The target is the head-tail adaptor protein from Paracoccus.

Target sequence: MFTSNNLMRSATFFQPIKGRDADGKRIIEEVERFTVPAGLKPLRGGESVMQARLTARSPAIVTVMADSRTRTVTSEWVLLISGRRYEAKEDPRESEDFSLLELLVEAVG

Starting binder sequence: SDEAKEKLAREMLEGQLDNLKSYEENAKENYDKVKKGGKNALKFVEKAFPGYASTKGFKKLKKEYEKKLDKLLEEFKKIIDAQ

In silico complex, binder last:
Amino acid sequence: MFTSNNLMRSATFFQPIKGRDADGKRIIEEVERFTVPAGLKPLRGGESVMQARLTARSPAIVTVMADSRTRTVTSEWVLLISGRRYEAKEDPRESEDFSLLELLVEAVG
Amino acid sequence: SDEAKEKLAREMLEGQLDNLKSYEENAKENYDKVKKGGKNALKFVEKAFPGYASTKGFKKLKKEYEKKLDKLLEEFKKIIDAQ
């Protein structure tokens, strides 16, 4: 029997903020915003074994509870889940009953 | 710890109530969805913290949340009746 711990992970969300370094060069800082429980469902890529090997991309669906914090997430936000870095590829989709947000994310490697 | 889990669970449930309140502008169309979503959010929190979910601390938090959800749904009904 699976415990519920095997169904949920801790996801830390970082907002990319445009700024400048000491030389005035544009940079993007990733500012930590919050950490919440999340479901993580890896997606299989295309059926081509060669394409999967060449791209090294790992798409997944992340599910979090919808609230005033998680609703602020947009594309290009960064997530850290179980030590792995993911990037949100689209704005979140809210479930029909308003309880959850589903995010398409992708990790490299 | 149970103390850290309680803090996070409370933040999640209070945040969900704030999220659901934003749907008051279309209260008639959204009432059933808000009611279902409020209950399903509670289920999500129970799954996120399974050991904590069986404690007396969580049962108290659950009762507090259910009362606030009921009050929110009463506010929706008032808006619907006023339309």

All structures and binding outcomes here come from computation, and none has been measured.

## Position 41

The starting design is our first reference, and its Ala41, in helix 2, rests against the target's Met65. What happens with lysine in place of Ala41?

Result: Predicted affinity falls sharply, and no reliable bound arrangement emerges. A long, charged side chain probably cannot fit where a methyl group meets methionine.

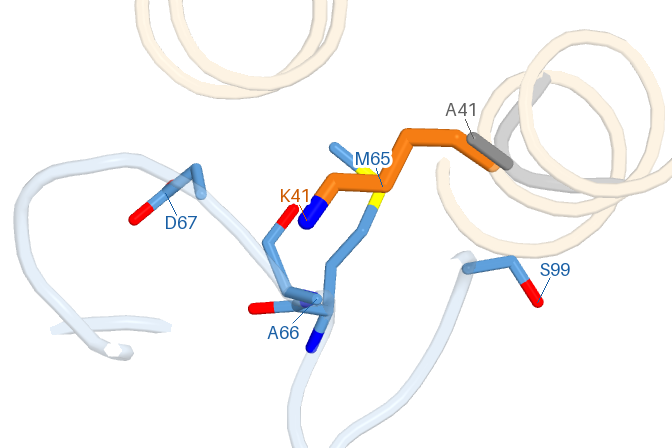
Lysine in place of Ala41, laid onto the reference pose near target Met65 and Ser99, with the old side chain gray, the new one orange and target residues blue. Each close-up shows one of several predicted models, with close polar atoms joined by dashes; the discussion ignores those that don't recur across predictions.

## Positions 19 and 30

Binder Asn19, in helix 1, touches target Ala66 and Asp67 and hydrogen-bonds to Arg71, Glu94 and the Phe98 backbone. Binder Asn30, in helix 2, lies against Phe98. How does a candidate fare with threonine in place of Asn19 and methionine in place of Asn30?

Result: The modelled interface deteriorates badly. Met30 still meets Phe98, but Thr19 only grazes the target and makes none of those hydrogen bonds. Losing the amide is the likelier cause, though the mutations are not separated.

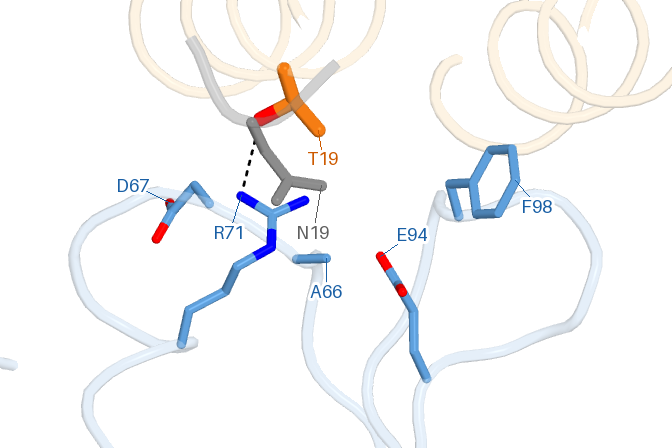
Threonine in place of Asn19, with target Arg71, Glu94 and Phe98.

## Positions 44 and 49

Binder Phe44, in helix 2, nestles among target Met8, Val64, Met65 and Leu100, while Phe49, in the following loop, touches Pro37. What about alanine in place of Phe44 and tyrosine in place of Phe49?

Result: This candidate is predicted to bind far more weakly. Tyr49 keeps Pro37, but Ala44 reaches only Met65, which suggests that the missing ring leaves a hydrophobic patch unfilled.

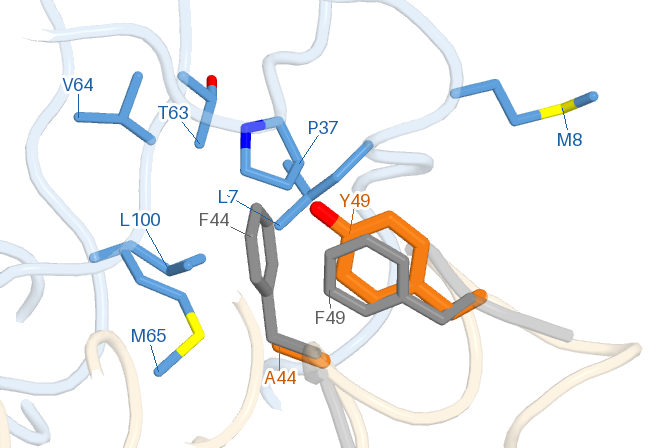
Alanine in place of Phe44 and tyrosine in place of Phe49, with target Met8, Pro37, Met65 and Leu100.

## Positions 11 and 23

In binder helix 1, Glu11 forms a salt bridge with target Arg69, and Tyr23 hydrogen-bonds to Glu94 while touching Phe98. What follows from lysine in place of both Glu11 and Tyr23?

Result: Predicted affinity rises, and this candidate becomes the reference. Lys23 forms a salt bridge with Glu94 and still lies against Phe98, as suits a charged tip on a hydrocarbon stem. That may outweigh Lys11 sitting beside the like-charged Arg69, but neither mutation is tested alone.

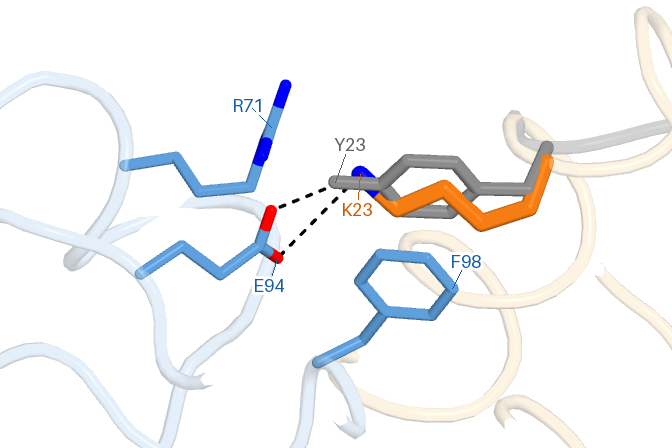
Lysine in place of Tyr23, with target Glu94 and Phe98.

## Position 16

Binder Gln16, in helix 1, touches target Met65 and hydrogen-bonds to the Phe98 backbone. What does leucine in place of Gln16 do?

Result: The modelled interface improves, so Leu16 joins the two lysines in the reference. It sits against Met65 and Ser99, and the binder's Gly15 backbone gains a hydrogen bond to target Arg71. Nonpolar packing beside methionine seems worth more than the glutamine's hydrogen bond.

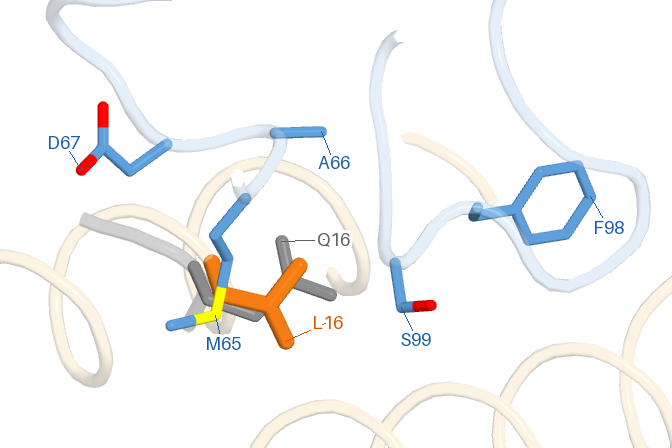
Leucine in place of Gln16, with target Met65, Phe98 and Ser99.

## Positions 33 and 45

In binder helix 2, Lys33 leans on target Phe98, and Val45 only brushes Met65. What do we get with aspartate in place of Lys33 and tyrosine in place of Val45?

Result: Predicted affinity falls steeply. Both new residues keep much the same contacts, although binder Phe44 and Lys47 lose target Met8. Repulsion between Asp33 and the target's nearby Glu96 and Asp97 is one possible cause.

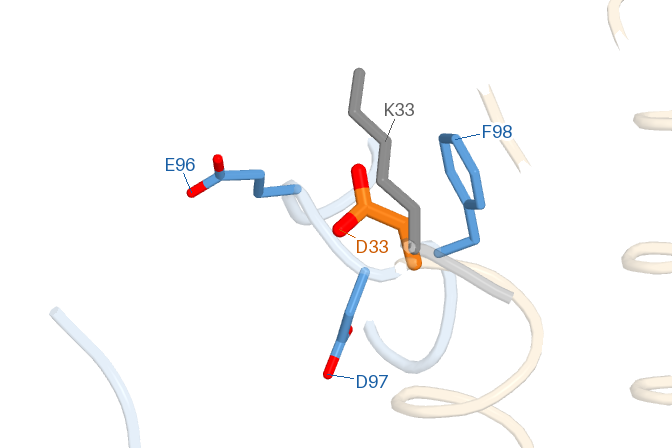
Aspartate in place of Lys33, with target Glu96, Asp97 and Phe98.

## Position 47

Binder Lys47, late in helix 2, lies against target Met8. How does arginine in place of Lys47 compare?

Result: Much weaker binding is predicted. The binder shifts, Arg47 merely skims target Phe2, Asn6 and Met8, and binder Asn19 loses its hydrogen bond to Glu94. The charge is unchanged, so the broader guanidinium group may be a poor fit.

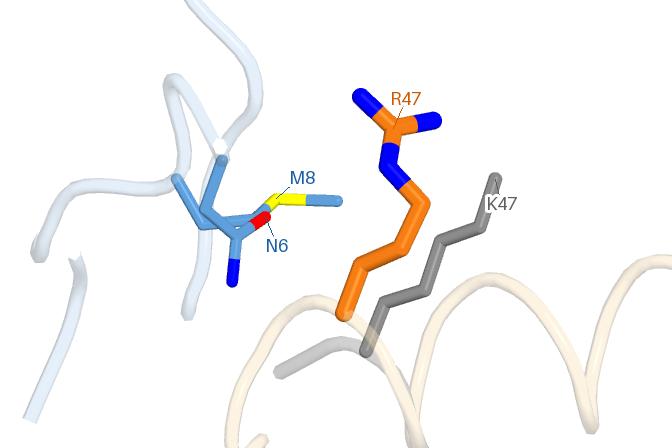
Arginine in place of Lys47, with target Asn6 and Met8.

## Positions 8 and 23

Binder Leu8, in helix 1, touches target Pro37, and Lys23 pairs with Glu94 beside Phe98. What if we put tryptophan in place of Leu8 and glutamine in place of Lys23?

Result: The modelled interface deteriorates greatly. Trp8 reaches target Val36 as well as Pro37, while Gln23 keeps Phe98 but cannot form the salt bridge. The lost charge may be responsible, though the bulky indole could contribute.

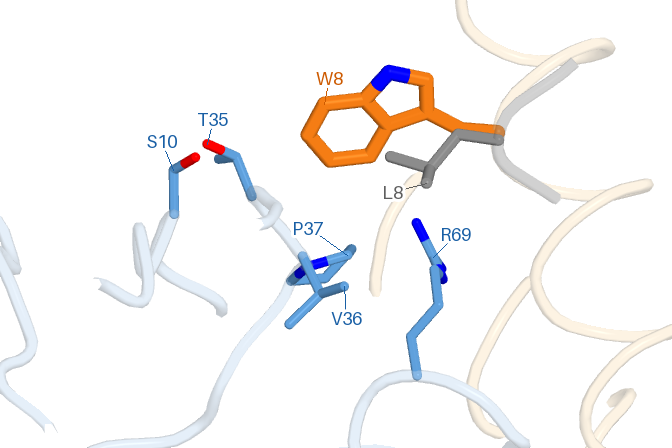
Tryptophan in place of Leu8, with target Val36 and Pro37.

## Positions 16 and 37

Binder Leu16 contacts target Met65 and Ser99, and binder Gly37, in helix 2, just grazes Asp97 and Ser99. What comes of methionine in place of Leu16 and alanine in place of Gly37?

Result: Predicted affinity falls a long way. Met16 keeps the same partners and Ala37 meets target Phe98 and Ser99, but binder Asn19 and Leu20 lose their hold on Phe98. Even a methyl group may crowd this target loop, although the methionine could also matter.

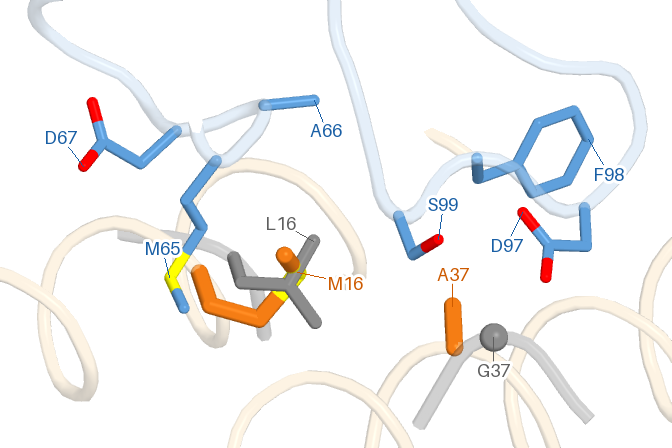
Methionine in place of Leu16 and alanine in place of Gly37, with target Met65, Phe98 and Ser99.

## Position 49

The binder's loop residue Phe49 rests on target Pro37. What is the effect of valine in place of Phe49?

Result: Predicted affinity is about unchanged, and the reference keeps Phe49. Val49 makes no lasting target contact, so the ring appears dispensable. The hydrogen bond from binder Gly15 to target Arg71 also disappears, as Asn19 bonds to that arginine instead.

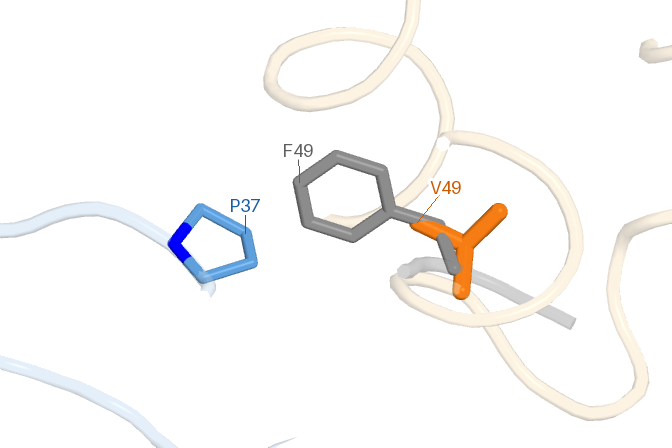
Valine in place of Phe49, with target Pro37.

## Positions 30 and 37

Binder Asn30 touches target Phe98, and Gly37 sits close to Asp97 and Ser99. How does the target receive aspartate in place of Asn30 and lysine in place of Gly37?

Result: The candidate is predicted to bind far more weakly, with no dependable pose. Lysine may lack room where glycine sat, or aspartate may be repelled by the acidic loop around Phe98.

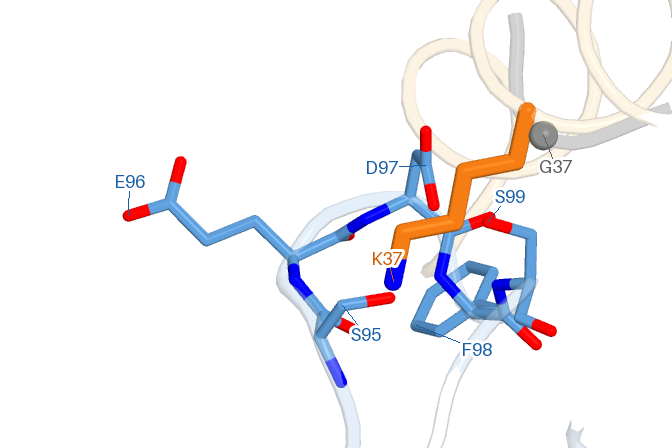
Lysine in place of Gly37, laid onto the reference pose near target Asp97, Phe98 and Ser99.

## Position 23

Binder Lys23 forms a salt bridge with target Glu94 and lies along Phe98. What happens with arginine in place of Lys23?

Result: Predicted affinity falls drastically, and the binder finds no convincing placement. Positive charge alone is apparently not enough. Lysine's shape may matter, but there are no trustworthy contacts to show why.

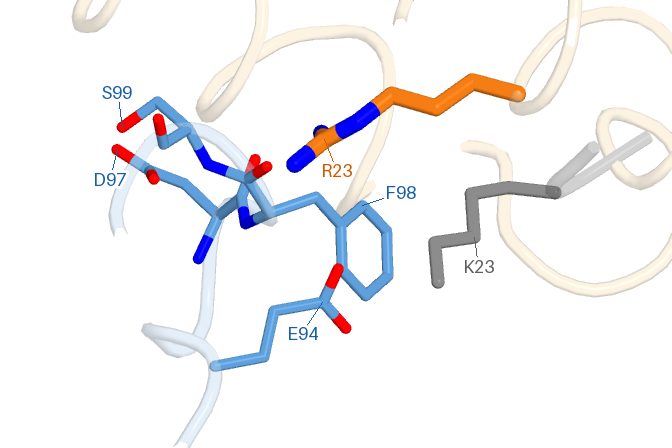
Arginine in place of Lys23, laid onto the reference pose near target Glu94 and Phe98.

## Positions 40 and 44

In binder helix 2, Asn40 hydrogen-bonds to target Asp97, and Phe44 now contacts Met8, Pro37, Val64, Met65 and Leu100. What about glutamine in place of Asn40 and glutamate in place of Phe44?

Result: The modelled interface deteriorates severely, leaving no credible pose. Burying a carboxylate among hydrophobic residues is probably costly, and the longer amide at position 40 may add to the damage.

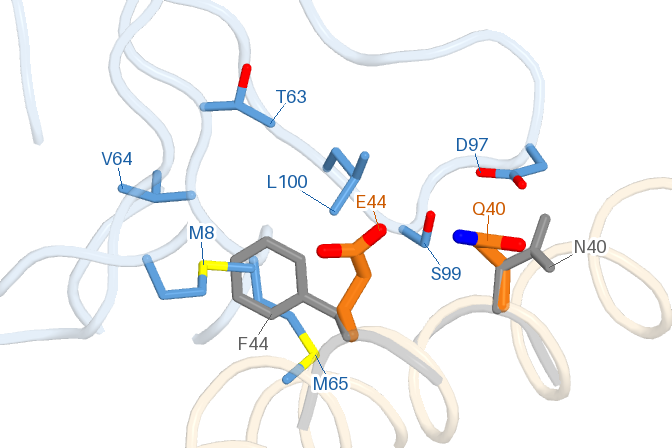
Glutamine in place of Asn40 and glutamate in place of Phe44, laid onto the reference pose near target Met65, Asp97 and Leu100.

## Position 44

Binder Phe44 spans the target's hydrophobic patch, from Met8 and Pro37 to Leu100. What does leucine in place of Phe44 do by itself?

Result: Predicted affinity falls. Leu44 keeps Met65 and Leu100 and picks up target Leu7, but gives up Met8, Pro37 and Val64. The patch seems to favor a broad ring over a smaller aliphatic group.

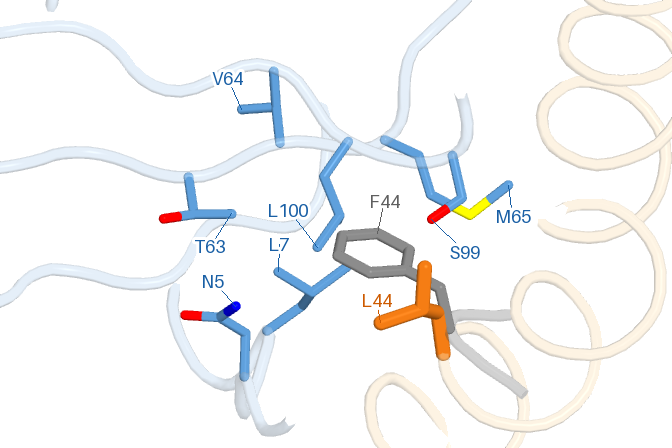
Leucine in place of Phe44, with target Leu7, Val64, Met65 and Leu100.

## Position 40

Binder Asn40 hydrogen-bonds to target Asp97. How does a candidate do with histidine in place of Asn40?

Result: It is predicted to bind much more weakly. The binder moves, His40 has no persistent partner, and binder Val34 loses target Phe98. The short amide probably meets Asp97 with a geometry that the ring cannot copy.

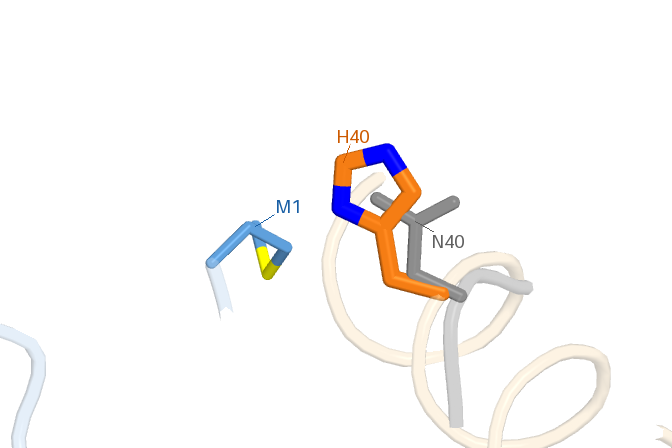
Histidine in place of Asn40, with the old binder laid onto the new pose and target Met1 drawn.

## Positions 30 and 44

Binder Asn30 lies against target Phe98, and Phe44 covers the patch around Met65. What follows from valine in place of Asn30 and methionine in place of Phe44?

Result: The modelled interface deteriorates. Val30 retains Phe98, while Met44 touches target Leu7, Met65 and Leu100, just as leucine does. That resemblance points to the missing ring, without clearing the valine.

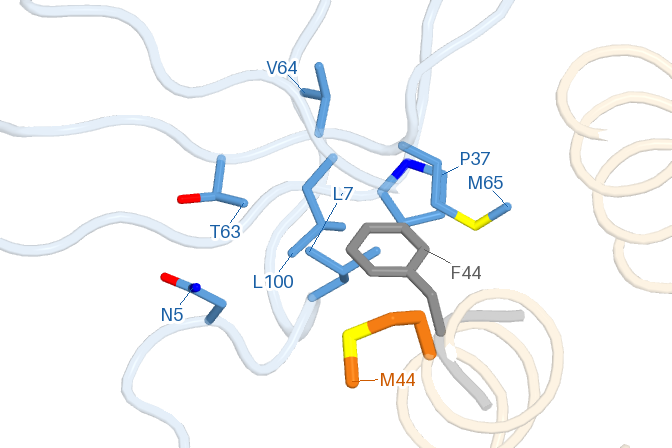
Methionine in place of Phe44, with target Leu7, Pro37, Met65 and Leu100.

## Positions 23 and 48

Binder Lys23 engages target Glu94 and Phe98, and Ala48, at the end of helix 2, touches Pro37. What do glycine in place of Lys23 and leucine in place of Ala48 bring?

Result: Predicted affinity falls heavily. Leu48 keeps Pro37 and adds packing and a backbone hydrogen bond with target Met8. Gly23, however, has no steady contact, and binder Asn19 also loses Glu94. Those losses probably dominate, and glycine may loosen the helix too.

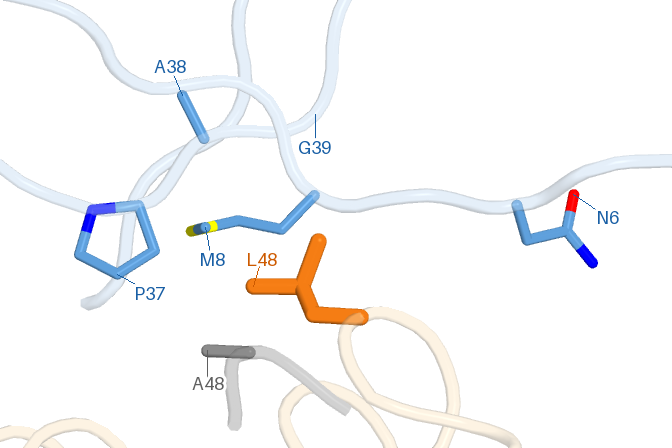
Leucine in place of Ala48, with target Met8 and Pro37.

## Positions 16 and 44

Binder Leu16 meets target Met65 and Ser99, and Phe44 shares Met65 while covering the neighboring patch. What happens with phenylalanine in place of Leu16 and leucine in place of Phe44?

Result: This candidate is predicted to bind more weakly. Phe16 keeps the leucine's partners, and Leu44 again misses target Met8, Pro37 and Val64. Leu44 alone gives a similar decline, so a ring at position 16 does not seem to compensate.

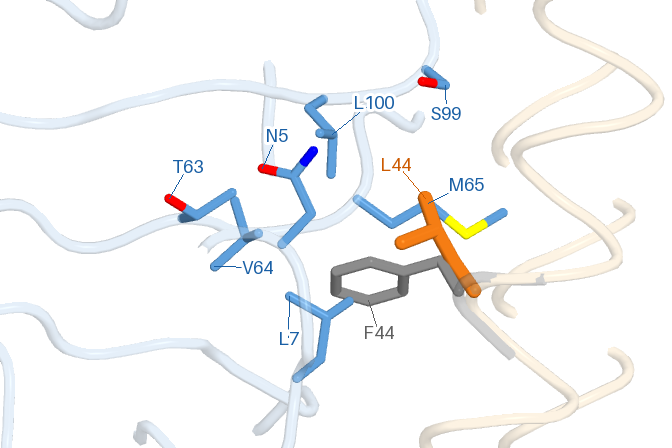
Leucine in place of Phe44, with target Asn5, Leu7, Met65 and Leu100.

## What the predictions favor

The best design carries lysine in place of Glu11, leucine in place of Gln16 and lysine in place of Tyr23. It is predicted to bind more tightly than the starting design, through a confidently modelled interface.

Final binder sequence: SDEAKEKLARKMLEGLLDNLKSKEENAKENYDKVKKGGKNALKFVEKAFPGYASTKGFKKLKKEYEKKLDKLLEEFKKIIDAQ

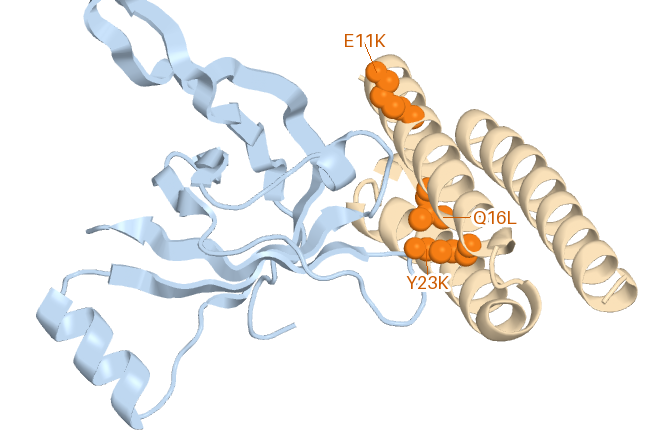
The whole final complex, with the target pale blue, the binder pale orange and the side chains changed from the start as orange spheres.

On the target's hydrophobic patch around Met65, the predictions favor an aromatic ring at binder position 44, leucine at 16 and a small residue at 41. Lysine at 47 suits target Met8, while the ring at binder position 49 seems optional.

Along the target's acidic loop from Glu94 to Ser99, they favor lysine at binder position 23 to pair with Glu94 and lie against Phe98, and asparagine at 40 to bond to Asp97. Evidence from paired mutations also supports asparagine at 19 and glycine at 37. Lys11 is tolerated beside target Arg69, but has no demonstrated benefit of its own.

The predictions disfavor charge at binder positions 41 and 44, histidine at 40 and, less certainly, aspartate at 30 or 33. Even arginine in place of Lys23 or Lys47 lowers predicted affinity sharply, so this target appears to select for side-chain shape as well as charge.